Researcher: How does a small helical binder grip a patch where alanines and leucines offer a shallow greasy surface, bordered by acidic side chains? The target is molybdenum cofactor biosynthesis protein B from Halobacteriales, and the binder has two helices and 63 residues.

Target sequence: MRGAGADRFKRGVRRGPTMTDDHSDHSHPHHEVADVSFGVVTVSSSRTLETDESGDSLVESIQEDGKSVVARELVGDHQQAIAATVLALVERDDVDAVVLTGGTGLSPEDVTVESVRPLFDQEIPGFGELFRHLSYEDIGPRALLSRAFAGSIDGVPVFCLPGSTQGATFGTEQLILPTIGHVLGHTRGH

Starting binder: SEEEKEELRRARRLLEEVLRKVEARMRAFNRSSSKGRKRKKKKKRNAKRIEKVRELLARLRRQ

Folding the sequences together gives this model.
Amino acid sequence: MRGAGADRFKRGVRRGPTMTDDHSDHSHPHHEVADVSFGVVTVSSSRTLETDESGDSLVESIQEDGKSVVARELVGDHQQAIAATVLALVERDDVDAVVLTGGTGLSPEDVTVESVRPLFDQEIPGFGELFRHLSYEDIGPRALLSRAFAGSIDGVPVFCLPGSTQGATFGTEQLILPTIGHVLGHTRGH
Amino acid sequence: SEEEKEELRRARRLLEEVLRKVEARMRAFNRSSSKGRKRKKKKKRNAKRIEKVRELLARLRRQ
């Protein structure tokens, strides 16, 4: 007997009367969230914006989910440069969230964790835990090699992902985009 | 390299602008007569932010 999952458990709120949300229930993933504008940062000393496949894929994933990218930055593997870029984005009124790709590994050049984590008002430890849990299902024990993590700065969630296109896209599509409306509701102090 | 030096100069300019914005926000906050719990928490976060930005600027000067 198929009891669990047969009727598709409800995913959040059923539609209410709104001017635009009714058509969204038919076409898109079920998250009833405000428009969210992202800043995207690639951390790399070897790429340019023209060669930044991971950043391109992040922008595509965000836009396909119906959200906006209002800033795109590329910065080298320097602690103060990474921190400065993140802080400048967080101070923008039109940036609701920040996603970084690159610098979360274990090599000596990987300094994104050291650059960004000290800036957090609050950490989101579940992000890194879920990232590695889900990554383990795909790549096994090598999931331990990523230091992907997240937190908030002045009510702005900041997510830090691996530099690989697959890792960055995975974290964005599986964790960030499905949850960003709830994350913003909490970090803004609703 | 010259590219690294320019990137670090840009980082300094960004941090100086962030500092000005946060300091202005703190001055405006201090003029408010509100004494709520949310105001006290925001004031503490702003003070920590100013300290962190000044630390980052100091590290850039040493590099």

Modeller: Every structure and every effect on binding here is computed from a model of the interface, not measured. Residues numbered above 63 belong to the target, and the rest we discuss are the binder's.

Researcher: The first step is E4R+K40E. Glu4, on the first helix, rests against target His78; Lys40, on the second, has no steady partner. Is the pair tolerated without loss of affinity?

Modeller: Yes, and predicted affinity even improves, so this becomes the running best. Arg4 still lies against His78, and Glu40 stays unengaged. A positive charge may suit nearby Asp77, but the contacts don't explain the gain.

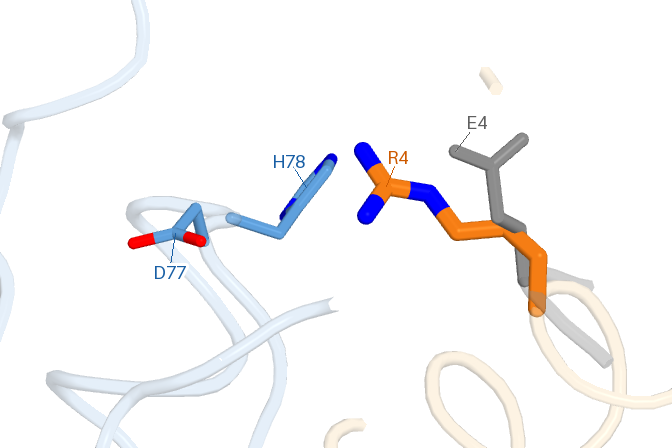
E4R beside target Asp77 and His78, with the old side chain gray, the new one orange and target residues blue. Dashes in these pictures mark polar contacts in a single prediction; only those that persist from model to model count as bonds in the text.

Researcher: Next is R4H+L15M. Arg4 meets His78, and Leu15 covers target Ala84. Is the effect positive, negative or null?

Modeller: Strongly negative, as predicted. His4 hydrogen-bonds to His78 and Met15 reaches Leu87 and Ala88 too, but binder Leu8, Val18 and Arg45 lose contacts. The longer methionine may crowd its neighbours.

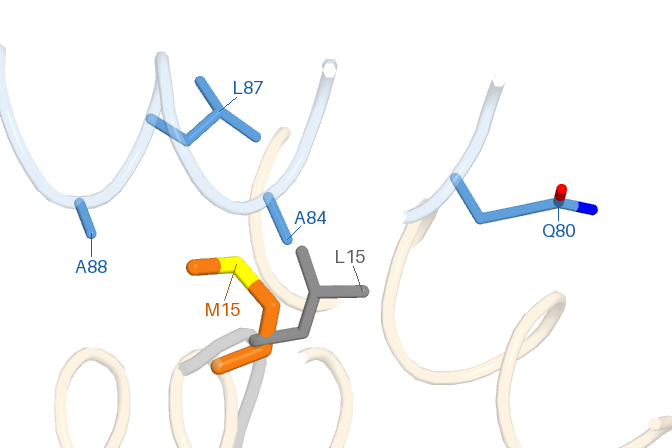
L15M with target Gln80, Ala84, Leu87 and Ala88.

Researcher: Arg25 forms a salt bridge with target Glu91. Arg49, on the second helix, pairs with Asp121 and hydrogen-bonds to the Leu119 backbone. Tell me what R25N+R49Y does to affinity.

Modeller: It lowers predicted affinity sharply, and no reliable binding arrangement emerges. Neutral side chains probably cannot stand in for these arginines at the acidic border.

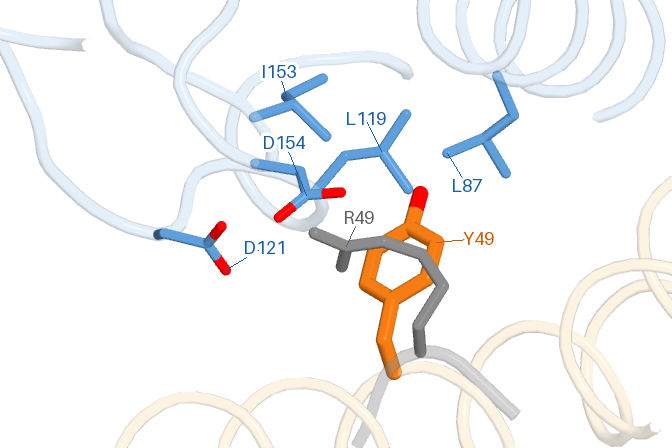
R49Y overlaid on the earlier pose, near target Leu119, Asp121 and Asp154.

Researcher: Lys21 grazes Glu91, Leu56 sits on Ala83, and the terminal Gln63 hydrogen-bonds to His78. Does K21R+L56P+Q63N bind more strongly or more weakly?

Modeller: Far more weakly in the prediction, which cannot place the binder with confidence. Proline is the likeliest cause, since it interrupts a helix's backbone hydrogen bonds.

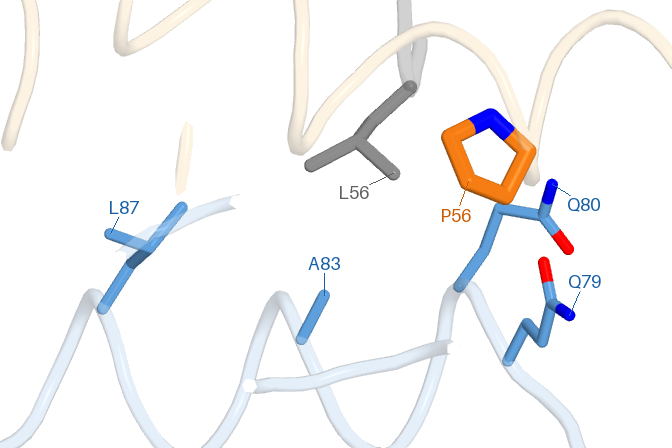
L56P overlaid on the earlier pose, near target Gln80, Ala83 and Leu87.

Researcher: R25N+R49D+R59E replaces the arginines bridging to Glu91 and Asp121, plus Arg59, which leans on Gln80. Which way does affinity shift?

Modeller: Steeply downward, by prediction, with no dependable pose. Asp49 would face the target's carboxylates, plausibly turning attraction into repulsion.

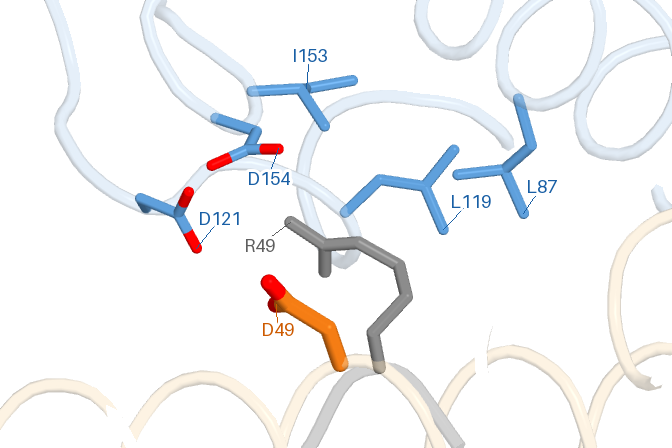
R49D overlaid on the earlier pose, near target Asp121 and Asp154.

Researcher: Mid-way along the first helix, Leu14 covers Ala84 and Ala88, while Val18 meets Leu87, Ala88 and Glu91. Is L14R+V18P tolerated?

Modeller: No, much of the predicted affinity is lost, and the docking is uncertain. A charge on the greasy patch and a proline inside the helix could each be responsible.

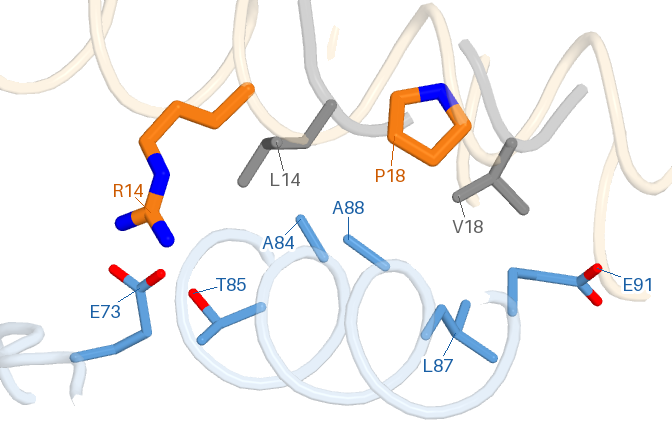
V18P and L14R overlaid on the earlier pose, near target Ala84, Leu87, Ala88 and Glu91.

Researcher: R25Y+L56T changes the partners of Glu91 and Ala83. Is that positive, negative or null?

Modeller: The computed effect is heavily negative, without a trustworthy pose. Tyrosine cannot make a salt bridge, and threonine is smaller and less helix-friendly than leucine, so both may contribute.

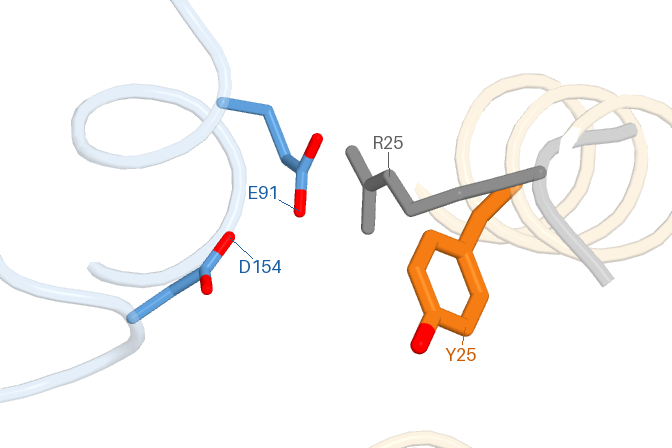
R25Y overlaid on the earlier pose, near target Glu91 and Asp154.

Researcher: Glu7 touches Val75 and Ala81 and hydrogen-bonds to the Gly76 backbone. Leu8 meets His78, and Lys38 brushes Gly189. What does E7S+L8Q+K38H do?

Modeller: It leaves predicted affinity about unchanged and is not carried forward. Ser7 only skims His78 and Ala81, while Gln8 and His38 have no lasting partners. Binder Glu3 gains a hydrogen bond to His78, which may compensate.

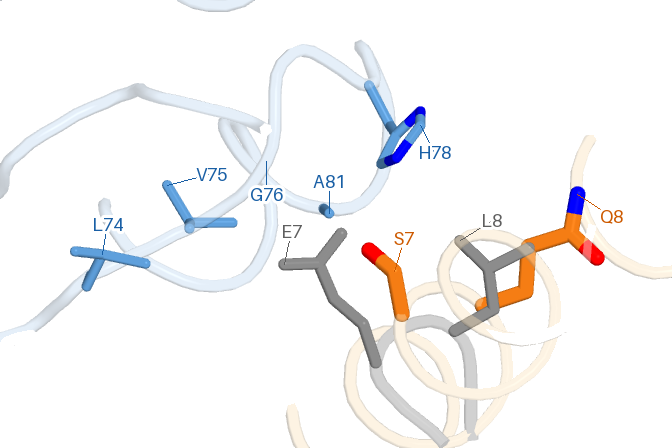
E7S and L8Q with target Val75, Gly76, His78 and Ala81.

Researcher: Val18 sits among Leu87, Ala88 and Glu91, Leu56 on Ala83, and Leu60 on Gln80. Is V18L+L56E+L60F stronger or weaker?

Modeller: Weaker, as modelled. Leu18 loses Ala88, Glu56 lies against Ala83 and Leu119, and Phe60 keeps Gln80. Binder Arg10 also loses its bridge to Glu73. Putting a carboxylate against nonpolar residues is one plausible cost.

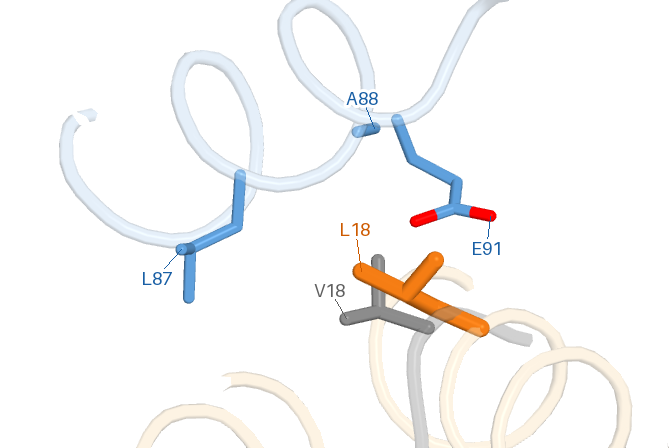
V18L with target Leu87, Ala88 and Glu91.

Researcher: V18T+M26L+R45Q alters that same valine, the unengaged Met26, and Arg45, which rests on Asp121. Which direction does affinity take?

Modeller: Neither; predicted affinity holds about level, and the running best stays. Thr18 retains only Leu87, Leu26 remains free, and Gln45 still meets Asp121. Threonine's valine-like shape probably helps, and position 45 seems not to need a charge.

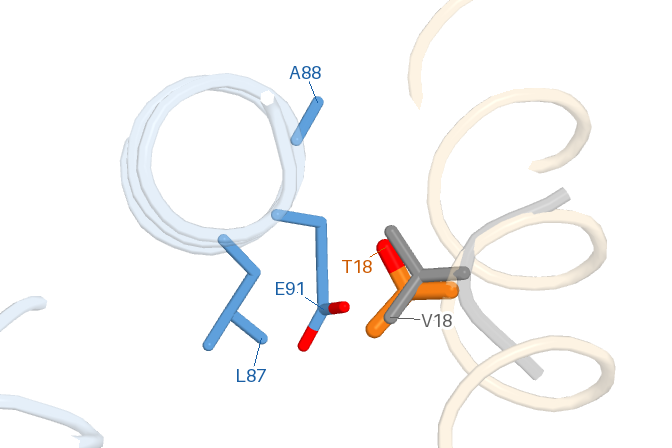
V18T with target Leu87, Ala88 and Glu91.

Researcher: Leu8 touches His78, Arg45 touches Asp121, and Leu56 touches Ala83. Is L8E+R45K+L56F tolerated?

Modeller: No, the predicted loss is large. Glu8 leaves His78, Lys45 keeps Asp121, and Phe56 spreads across Gln80 and Ala83, while binder Lys52 loses Leu119. Positions 8 and 45 accepted glutamine earlier, so I suspect the bulky ring, though the new charge at 8 could matter.

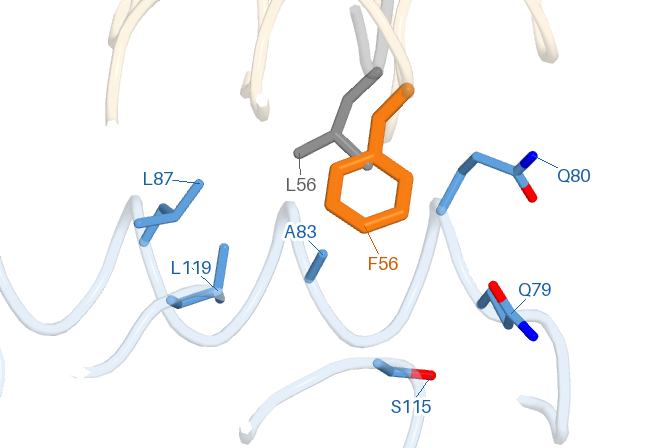
L56F with target Gln80, Ala83, Leu87 and Leu119.

Researcher: Ala11 faces target Ala81, Val18 is by Leu87 and Ala88, and Lys21 just reaches Glu91. Is A11Y+V18I+K21R positive, negative or null?

Modeller: Very negative in the prediction, with no convincing placement. Two facing alanines suggest a close approach that leaves no room for tyrosine.

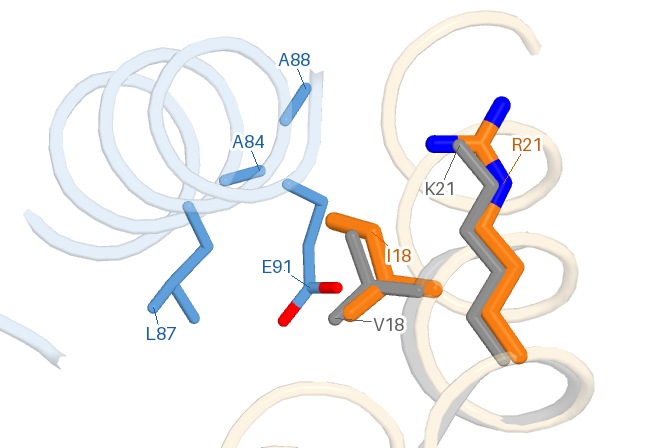
V18I and K21R with target Ala84, Leu87, Ala88 and Glu91.

Researcher: Tell me what R4E+R45M does, replacing the arginines against His78 and Asp121.

Modeller: It lowers predicted affinity. Glu4 keeps His78, and Met45 touches both Asp121 and Asp154. This undoes part of the first step, hinting that Arg4 helps, although a greasy methionine between acids may also cost something.

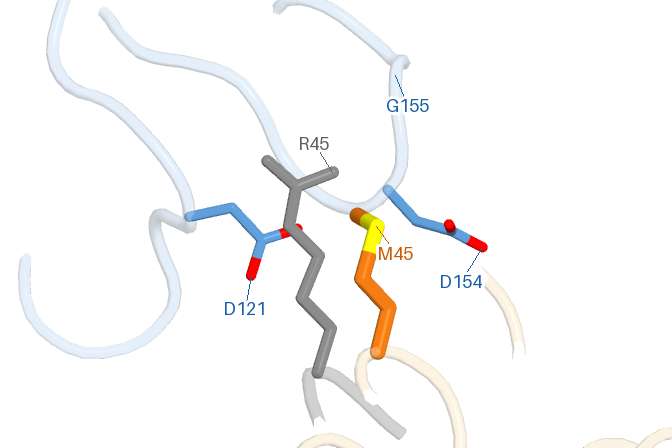
R45M with target Asp121 and Asp154.

Researcher: V18R+K38N+R49H changes the valine on Leu87 and Ala88, the lysine skirting Gly189, and the arginine holding Asp121 and Leu119. Stronger or weaker?

Modeller: Much weaker, as computed. Arg18 keeps Leu87 and bridges to Glu91 and Asp154, but Arg25 loses Glu91, and neither Asn38 nor His49 engages. The new bridges apparently compete with an existing one and fail to make up for Arg49.

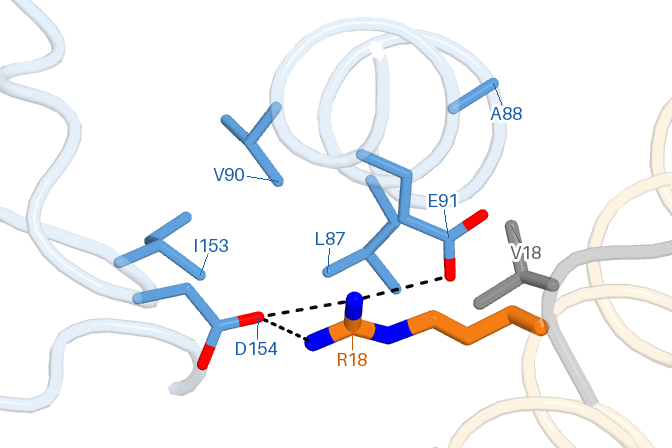
V18R with target Leu87, Glu91 and Asp154.

Researcher: Arg4 and Gln63 both contact His78, and Arg25 pairs with Glu91. Predict the direction for R4H+R25Y+Q63Y.

Modeller: Downward; affinity likely drops a long way. His4 stays on His78, but neither tyrosine finds a steady partner. Arg49 picks up Glu91, seemingly without making up for Arg25.

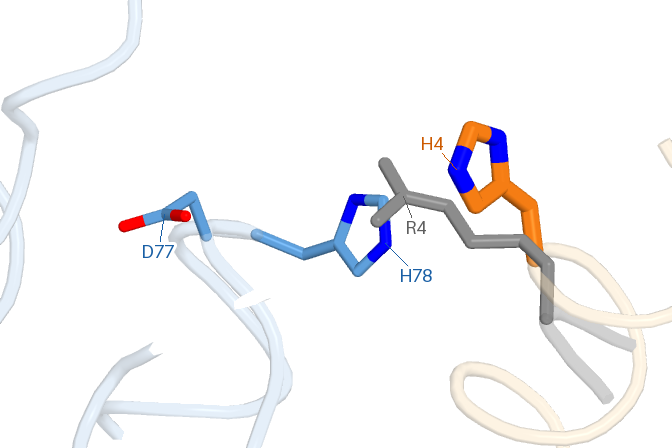
R4H with target Asp77 and His78.

Researcher: Glu7 lies along Val75, Gly76 and Ala81, Val18 meets Leu87, Ala88 and Glu91, and Val53 only just reaches Leu87. Is E7D+V18L+V53R tolerated?

Modeller: No, predicted affinity falls heavily and the binder shifts. Asp7 holds the Gly76 backbone and touches His78, Leu18 keeps valine's partners, and Arg53 bridges to Glu91 and Asp154. Binder Arg45, Lys52 and Leu56 lose their former contacts, so the long arginine may displace the second helix.

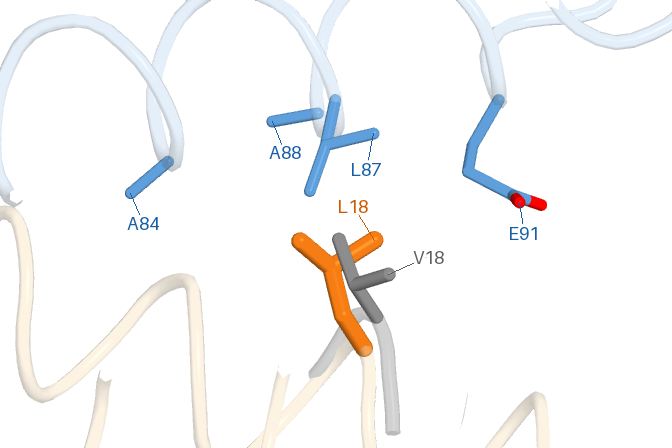
V18L with target Ala84, Leu87, Ala88 and Glu91.

Researcher: R4Y+V53W puts aromatic rings where arginine meets His78 and valine skims Leu87. Positive, negative or null?

Modeller: Markedly negative, by prediction. Tyr4 keeps His78 and Trp53 reaches Leu87, Leu119 and Ile153, but binder Leu8, Leu15 and Arg45 lose their partners. Tryptophan may wedge the surfaces apart.

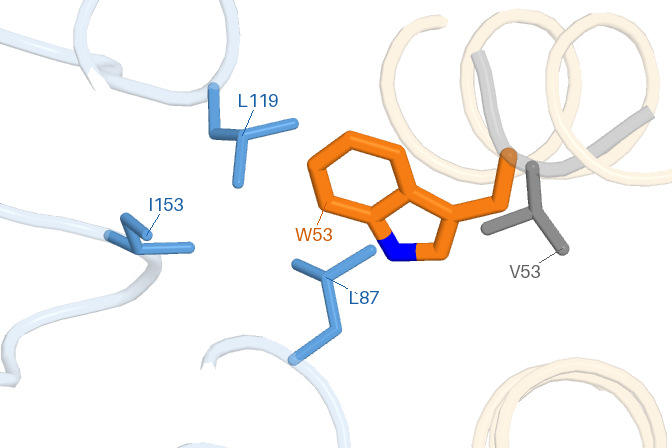
V53W with target Leu87, Leu119 and Ile153.

Researcher: Glu7 contacts Val75, Gly76 and Ala81, while Arg59 and Leu60 both rest on Gln80. What does E7D+R59E+L60I do to affinity?

Modeller: It raises predicted affinity and becomes the running best. Asp7 keeps the Gly76 hydrogen bond and meets His78, which Glu3 now engages as Leu8 lets go. Glu59 adds a hydrogen bond to Gln80, and Ile60 stays against it. Better polar pairing may explain the gain, though no replacement is isolated. E7D and R59E each appeared in a poor variant, which suggests their companions caused those losses.

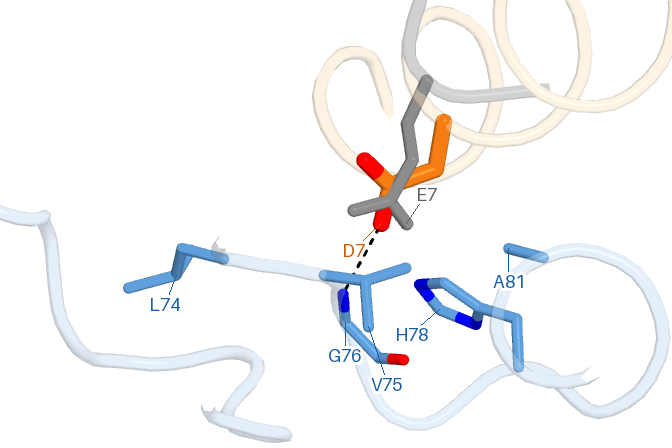
E7D with target Val75, Gly76, His78 and Ala81.

Researcher: Which design is best overall?

Modeller: That one, carrying E4R+E7D+K40E+R59E+L60I. It has a confidently modelled interface and is predicted to bind better than the start.

Final binder: SEERKEDLRRARRLLEEVLRKVEARMRAFNRSSSKGRKREKKKKRNAKRIEKVRELLAEIRRQ

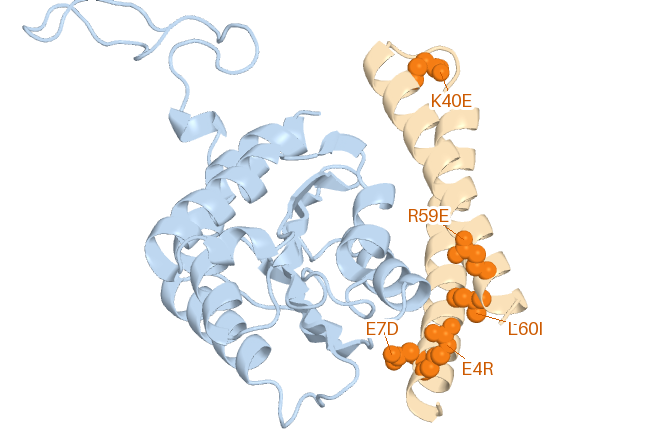
The final complex, with the target pale blue, the binder pale orange and side chains that differ from the start as orange spheres.

Researcher: What does this target want from a binder?

Modeller: The predictions favor compact nonpolar side chains over the target's Ala81, Ala83, Ala84, Leu87 and Ala88: binder Ala11, Leu14, Leu15, Val18 and Leu56, with threonine apparently acceptable at 18. They favor arginines at the acidic border, with Arg10 on Glu73, Arg25 on Glu91 and Asp154, and Arg49 on Asp121. Every variant lacking Arg25 or Arg49 fares much worse, whereas position 45 can take glutamine.

Around target Gly76, His78 and Gln80, they favor Arg4 and Ile60 alongside hydrogen-bonding acids at 3, 7 and 59. They disfavor helical prolines, charges on the greasy patch, and bulk at 11, 53 or 56, where new contacts can come at the expense of existing ones. Since replacements always come in groups, each single-position preference remains an inference.